# A nanobody against a clostridial transcriptional regulator

Our target was a predicted transcriptional regulator from Clostridia, possibly just one domain of it.

Target sequence: MISYKPLFETMSAKGITSYALFKKGFPKATYYSIRKGNSVSTNTINQLCKILKCSVSDIIEYVEDEE

Starting nanobody: EVQLQASGGGLVQAGGSLRLSCAASGRTSNLLAMAWFRQAPGKEREFVTAISARRDITSYTDSVKGRFTISRDNAKNTVYLEMNSLKPEDTAVYYCATVDLDTIDEGDEYSPFYYWGQGTQVTVSS

Predicted structure:
């Protein structure tokens, strides 16, 4: 599965809250959709990389489904 | 529940060095990052540095860049703060903090960190 855990690690390590993300123009509805584990477009990933100044691997990762 | 234990503080002369440790225990599998904050007497607690739990993403407040280095040992769930070229202005109680997936939205608008350890005193004399 694709996990957004790296996104939250990146935000935390950079001290960036969801409030700061919204102030930079990231939509609230999209953020909470991510929190629910829903898929997003690659345009959304692009926007996160621009705001957080990071790479794609700092936003998403593949986690093998076991057990 | 996550418990944090900070240690390694002490008294040091200006220009000296100290190494702080912060060990995490409890439900540590979903930790996102570990951070150091500090609070001088009569001042607000301020961010010092953070490191991501699994990746090498770090951040530092400007006043400590080039002097302080954060690192981690994932096998021990421990982060370290190497403090060099210490100044009297670095005198404070140093707190470690963390956050997990369950608590990332439970912080305030200025800080994502939710779990806090007891502090360790650092005193830098001239």
């Amino acid at each position: 599965m694709i996990s957004y855990k790296p996104l939250f690690e990146t935000m935390s390590a950079k001290g960036i809250t969801s409030y700061a993300l919204f102030k930079k123009g990231f939509p609230k509805a999209t953020y909470y959709s991510i929190r629910k584990g829903n898929s997003v477009s690659t345009n959304t990933i692009n926007q996160l990389c621009k705001i957080l100044k990071c790479s794609v691997s700092d936003i998403i990762e593949y986690v093998e489904d076991e057990e | 529940e996550v418990q944090l234990q900070a240690s390694g503080g002490g008294l040091v002369q200006a220009g000296g060095s100290l190494r702080l440790s912060c060990a995490a225990s409890g439900r540590t599998s979903n930790l996102l990052a570990m951070a150091w904050f500090r609070q001088a007497p009569g001042k607000e607690r301020e961010f010092v540095t953070a490191i991501s739990a699994r990746r090498d993403i770090t951040s530092y407040t400007d006043s400590v860049k080039g002097r302080f280095t954060i690192s981690r040992d994932n096998a021990k769930n421990t982060v370290y703060l190497e403090m060099n070229s210490l100044k009297p202005e670095d005198t404070a109680v140093y707190y470690c903090a963390t956050v997990d997936l369950d608590t990332i939205d439970e912080g305030d608008e200025y800080s994502p960190f939710y779990y806090w350890g007891q502090g360790t005193q650092v005193t830098v004399s001239s």

The site centred on a target helix carrying K5, F8, E9, S12 and A13. Nearby lay the target's S57, D58 and E61, which met CDR2, and its T17, Y31 and R35, which met CDR3. Numbering runs sequentially along each chain, not by an antibody scheme.

Every structure and binding outcome here was computed, not measured. Each candidate was made from the current lead, initially the starting nanobody, and compared with it. Mutations always refer to the binder.

## The helix and its charged neighbours

We began with N30A in CDR1, where the asparagine only grazed the target's K5. The mutation made predicted binding no different. Alanine brushed K5 too, suggesting that the amide contributed little.

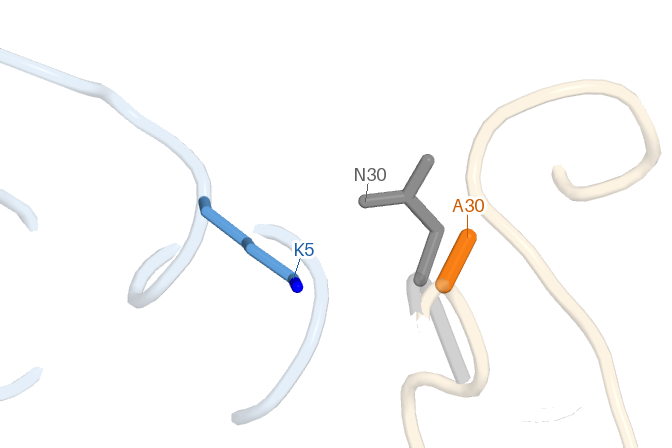
N30A beside the target's K5, with the old side chain gray, the new one orange and target residues blue. Each close-up shows one of several predicted models, with close polar atoms joined by dashes; the description keeps to bonds found in a majority of the models.

Next came R54N in CDR2 with V99H and D105Q in CDR3. R54 had formed salt bridges to the target's E9 and E61, despite lying near the positive K5. V99 had skimmed the target's S12, while D105 had hydrogen-bonded to its Y31 and paired with its R35. Against the current lead, the prediction was far worse. No reliable pose emerged. Losing charge pairs in both loops may have mattered, but the mutations could not be separated.

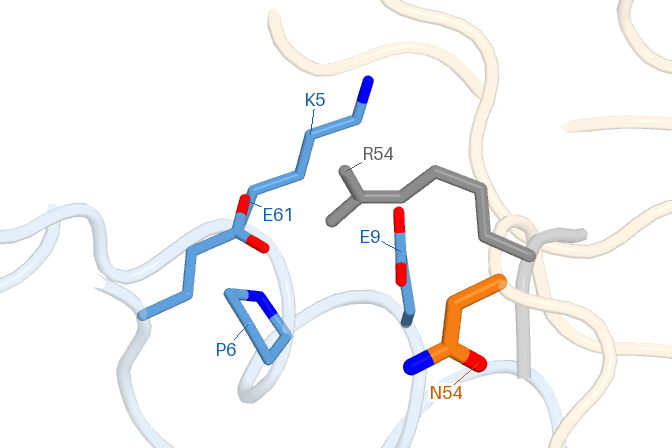
R54N with the target's K5, P6, E9 and E61.

L32R replaced a CDR1 leucine resting against the target's K5, F8 and E9. Under this mutation, predicted affinity went down sharply. The complex could not be modelled with confidence. Presumably a long, charged side chain fitted poorly against an aromatic ring and next to a lysine.

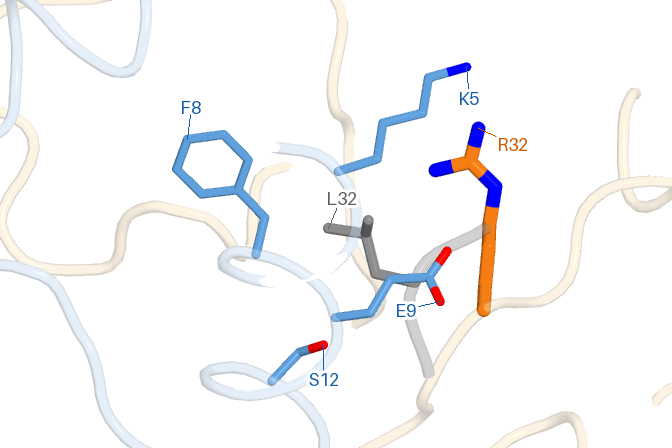
L32R with the target's K5, F8, E9 and S12.

R55K changed a CDR2 arginine that hydrogen-bonded to the target's S57 and formed a salt bridge with its D58. The mutant's predicted binding was preserved. Lysine made the same interactions, so either long, positive side chain seemed to serve.

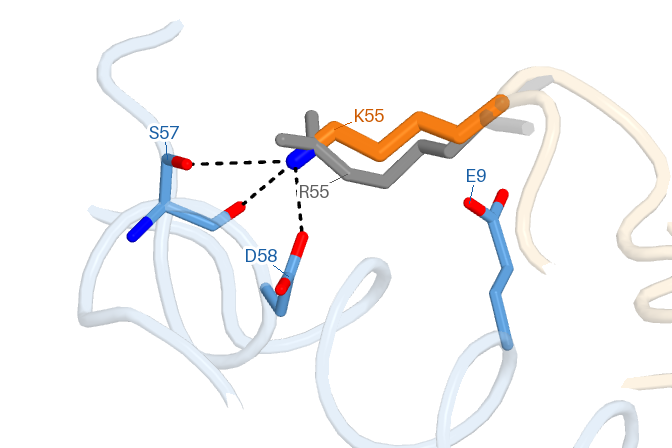
R55K with the target's E9, S57 and D58.

N30M revisited the asparagine at the edge of the target's K5. With it applied, binding was expected to persist about unchanged. Methionine found no lasting contact, so its greasy side chain apparently had nothing to cover.

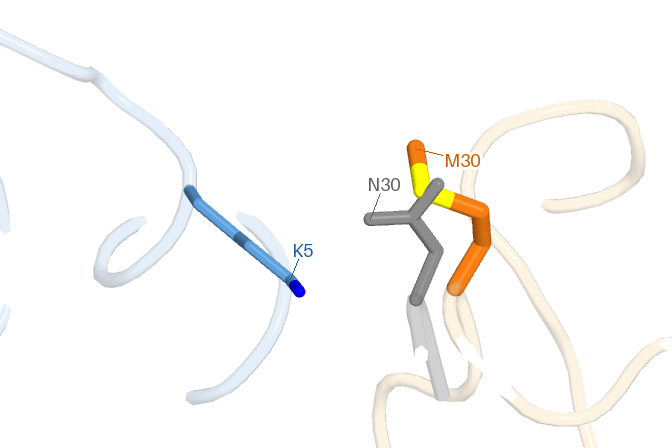
N30M near the target's K5.

S29N altered the neighbouring CDR1 serine, also in glancing contact with the target's K5. The computed consequence for complex formation was no real difference. Asparagine remained just as peripheral, which probably explains why.

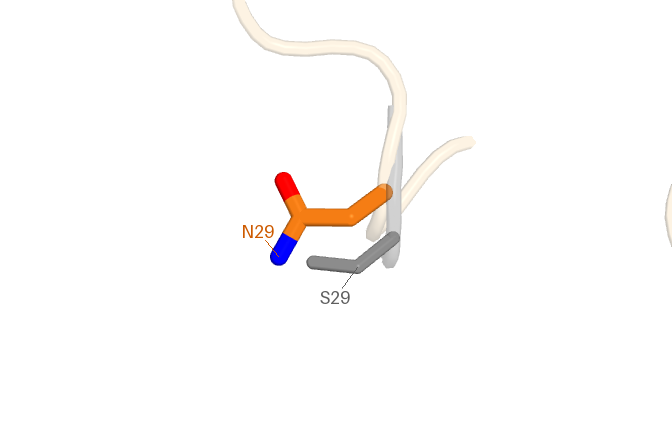
S29N, with no target residue close enough to be drawn.

We then tried R54G, I57L and S111V. R54 had paired with the target's E9 and E61, I57 in CDR2 had lain against its T10, A13 and K14, and S111 in CDR3 had brushed its T17. Together they made predicted binding no different. Glycine hydrogen-bonded to E9 through its backbone, leucine kept T10 and A13, and valine still brushed T17. The salt bridges from position 54 therefore looked dispensable, at least in this combination.

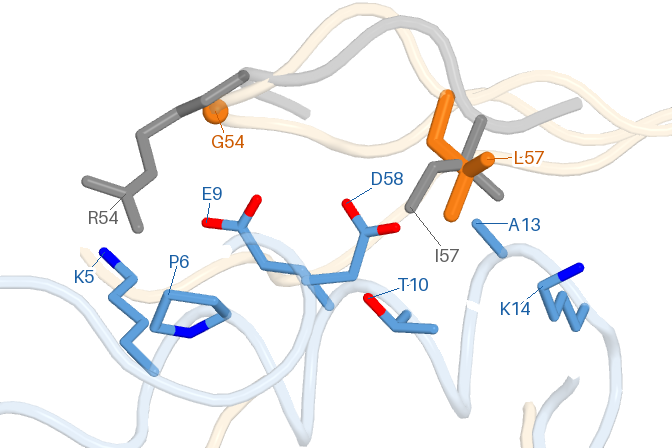
I57L and R54G with the target's K5, P6, E9, T10, A13, K14 and D58.

A33G removed a CDR1 methyl group nestled against the target's S12 and A13. Compared with the current lead, this candidate was predicted to be worse. Glycine only grazed S12, and the binder's R54 lost its packing against the target's K5. The methyl probably filled a small space against the helix, and glycine may also have loosened the loop.

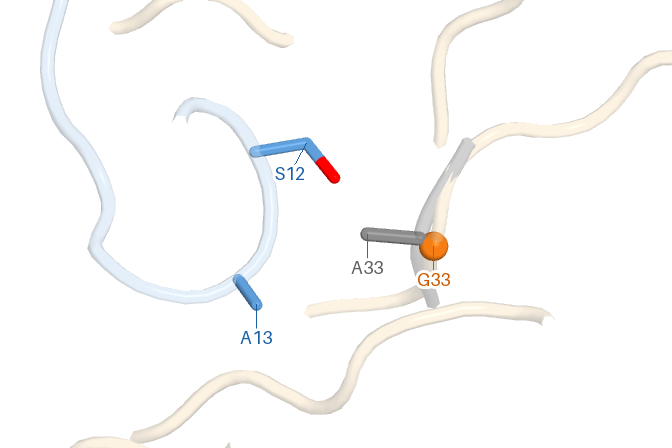
A33G with the target's S12 and A13.

N30Q lengthened the amide side chain that skimmed the target's K5. Predicted affinity held steady. Glutamine touched K5 just as lightly, and like alanine and methionine, it suggested a tolerant position on the rim.

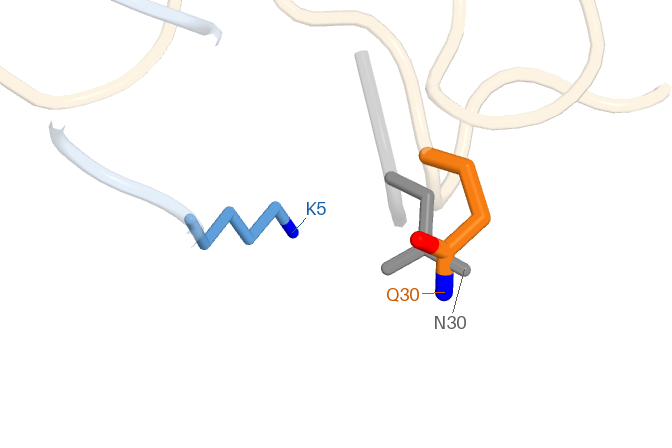
N30Q beside the target's K5.

## Around the target's F8

The next candidate combined L32V, S52G and I104T. L32 had covered the target's K5, F8 and E9, S52 in CDR2 had brushed its E9 and A13, and I104 in CDR3 had leaned on its F8. The mutant's predicted binding was greatly diminished.

Valine kept only E9, glycine stayed marginal, and threonine left F8 to hydrogen-bond with the target's R35, which lost its salt bridge to the binder's D105. The CDR2 backbone gained hydrogen bonds to E9, apparently without compensating. Uncovering F8 from both loops was a plausible cause, though no mutation was isolated.

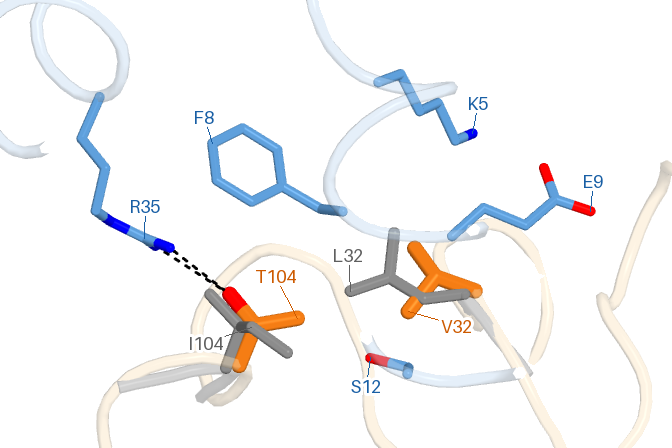
L32V and I104T with the target's K5, F8, E9, S12 and R35.

R54H, I104F and P112T followed. R54 had bridged to the target's E9 and E61, I104 had touched its F8, and P112 in CDR3 had rested on its G15 and T17. With these applied, binding was expected to stay about the same. Histidine hydrogen-bonded to E9, phenylalanine spread across the target's F8, M11 and S12, and threonine kept only T17. Gains and losses may have cancelled.

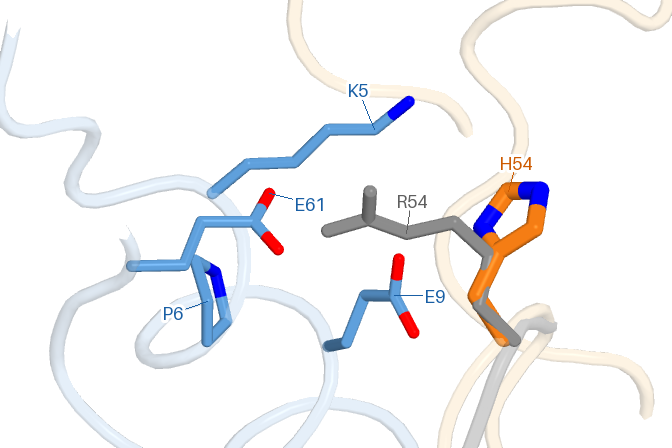
R54H with the target's K5, P6, E9 and E61.

Another candidate joined L32A, I57L and P112T. L32 had met the target's K5, F8 and E9, I57 its T10, A13 and K14, and P112 its G15 and T17. The computed consequence was a loss of binding. Alanine reached only E9, leucine kept isoleucine's partners, and threonine gave up G15. Because I57L and P112T had each appeared in neutral combinations, suspicion fell on L32A, without proof.

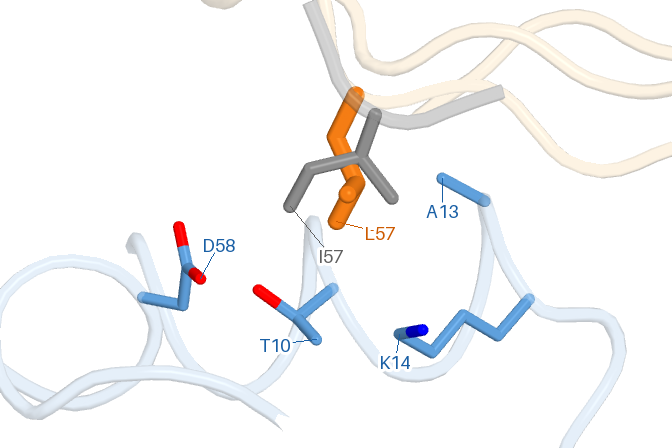
I57L with the target's T10, A13, K14 and D58.

I104F was then tested alone, replacing the isoleucine that lay against the target's F8. It made predicted binding stronger, and this candidate became the current lead. The ring reached the target's M11 and S12 as well as F8, and the binder's D105 gained a hydrogen bond to the target's S18. A broad aromatic side chain probably filled this largely nonpolar patch more completely. The other mutations may have masked that benefit in the earlier combination.

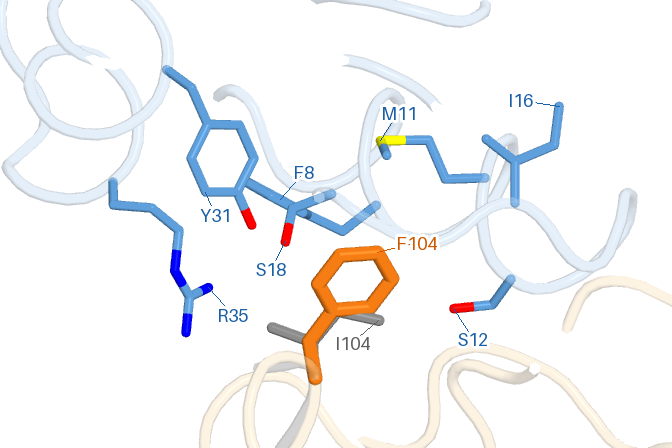
I104F with the target's F8, M11, S12, I16, S18, Y31 and R35.

## CDR2 and CDR3 along the site

On that lead we tried I57R, S59R and F104E. I57 had contacted the target's T10, A13, K14 and D58, S59 in CDR2 had hydrogen-bonded to the backbone of its A13, and F104 had covered its F8, M11 and S12. Against the current lead, the prediction was far worse.

R57 paired with the target's D58, and R59 bonded to the backbone of its K14. E104 still touched F8 but turned toward the target's Y31 and R35, while the binder's D105 lost its hydrogen bond to Y31. New charge pairs seemed a poor exchange for close packing against the helix.

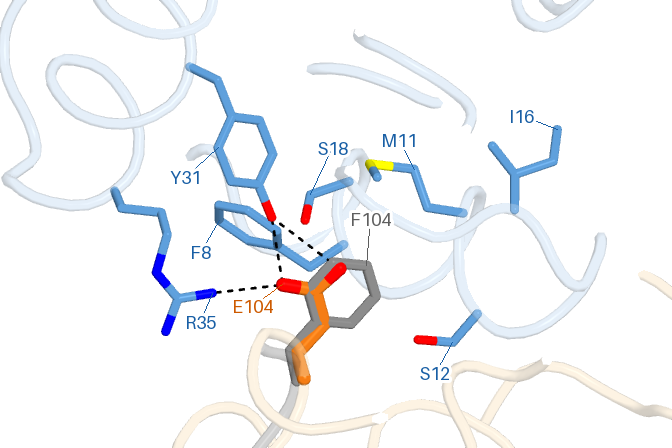
F104E with the target's F8, M11, S12, I16, S18, Y31 and R35.

F104L, D105G and D108S all fell in CDR3. F104 had spanned the target's F8, M11 and S12, D105 had engaged its S18, Y31 and R35, and D108 had grazed its T17. Under these mutations, predicted affinity went down. Leucine touched F8 and R35, but glycine and serine made no lasting contact. Backbone hydrogen bonds from the binder's L101 and E109, to the target's R35 and T17 respectively, also vanished. The loop had probably lost both coverage and polar anchoring.

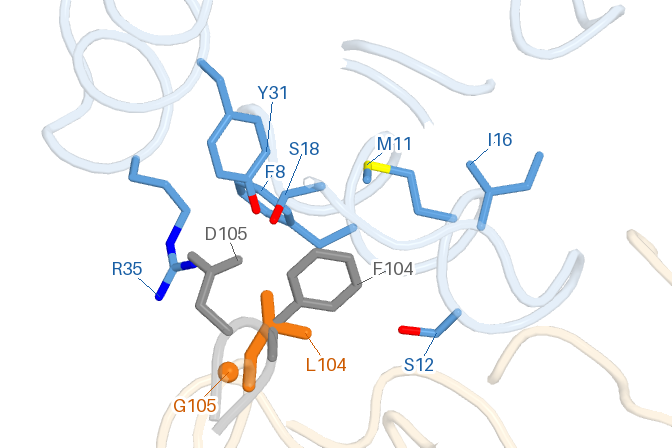
F104L and D105G with the target's F8, M11, S12, I16, S18, Y31 and R35.

Then came S52R, D105H and P112G. S52 had skimmed the target's E9 and A13, D105 had held its S18, Y31 and R35, and P112 had sat against its G15 and T17. The mutant's predicted binding was greatly diminished.

Arginine formed salt bridges with the target's E9 and D58, but the binder's I57 lost the target's T10. Histidine touched F8 and hydrogen-bonded to R35 without replacing aspartate's charge pair, and glycine only brushed T17. Crowding in CDR2, weaker anchoring and a floppier CDR3 could each have contributed.

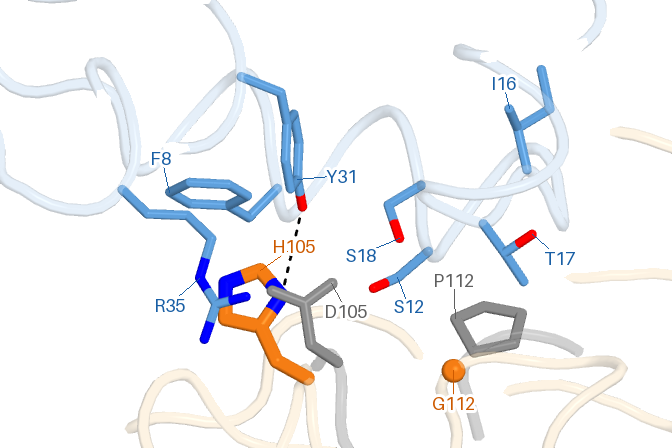
D105H and P112G with the target's F8, S12, I16, T17, S18, Y31 and R35.

D100T, Y110D and S111T changed the margins of CDR3. D100 had made no steady contact, Y110 had grazed the target's G15 and T17, and S111 had grazed T17. With these applied, binding was expected to strengthen, and the candidate became the current lead. The new residues stayed just as peripheral. The binder's P112 gained contact with the target's S12, while R55 lost its bond to the backbone of the target's S57. These contacts did not clearly explain the gain, though the loop may have settled differently.

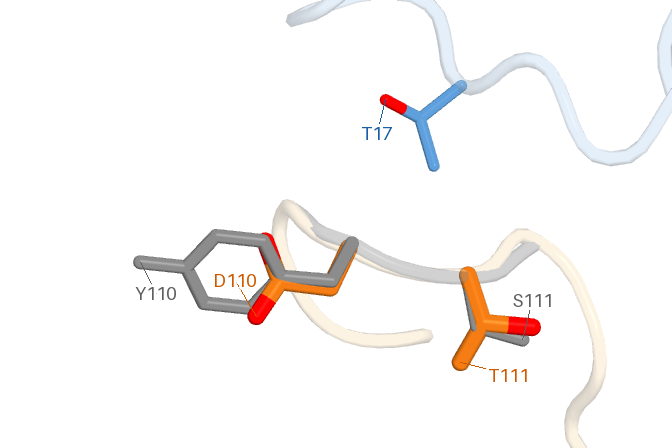
Y110D and S111T near the target's T17.

F104I, D110Y and T111S restored the starting residues at those positions while keeping T100. F104 had covered the target's F8, M11 and S12, D110 had brushed its G15 and T17, and T111 had brushed T17. The computed consequence was a large loss of binding. Isoleucine reached only F8, and tyrosine and serine just skimmed T17. The binder's D105 lost the target's S18, and P112 lost S12. This fitted the benefit seen for phenylalanine alone, although the other reversions may have shared the cost.

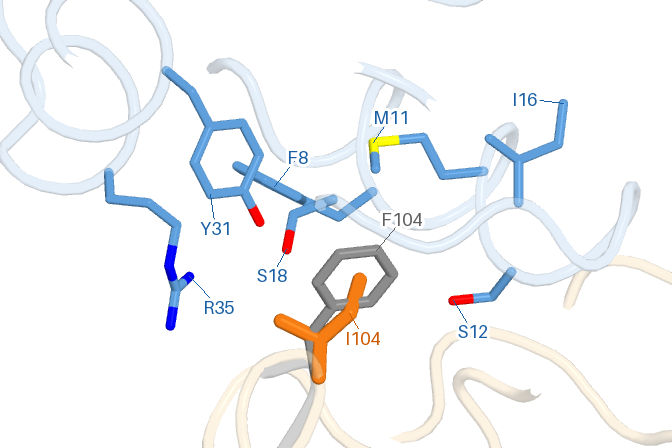
F104I with the target's F8, M11, S12, I16, S18, Y31 and R35.

## What this target wants

The best design carried D100T, I104F, Y110D and S111T. It was predicted to bind better than the starting nanobody, with a confidently modelled interface.

Final nanobody: EVQLQASGGGLVQAGGSLRLSCAASGRTSNLLAMAWFRQAPGKEREFVTAISARRDITSYTDSVKGRFTISRDNAKNTVYLEMNSLKPEDTAVYYCATVTLDTFDEGDEDTPFYYWGQGTQVTVSS

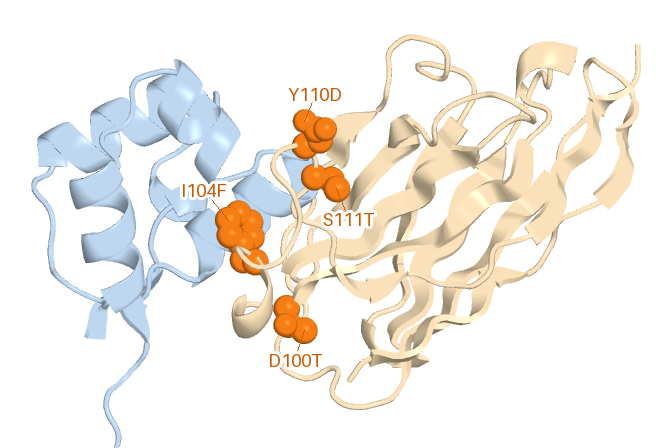
The whole final complex, with the target pale blue, the binder pale orange and side chains that differ from the start as orange spheres.

The predictions favored close, nonpolar packing against the target's helix: leucine at binder position 32 against F8, alanine at 33 against S12 and A13, and phenylalanine at 104 across F8, M11 and S12. Isoleucine or leucine suited position 57, over T10 and A13.

Around that core, they favored aspartate at binder position 105, facing the target's S18, Y31 and R35, although it was only ever changed alongside other residues. Arginine or lysine served at 55, facing the target's S57 and D58. The binder's T100, D110 and T111 were favored as a group, while positions 29 and 30 were tolerant, as was 54 in some combinations.

The predictions argued against arginine at binder position 32 and glycine at 33. From combined mutations, they also cautioned against shrinking 32, putting smaller or polar residues at 104, or removing the charge at 105. Adding salt bridges at the expense of packing did not pay off in these models.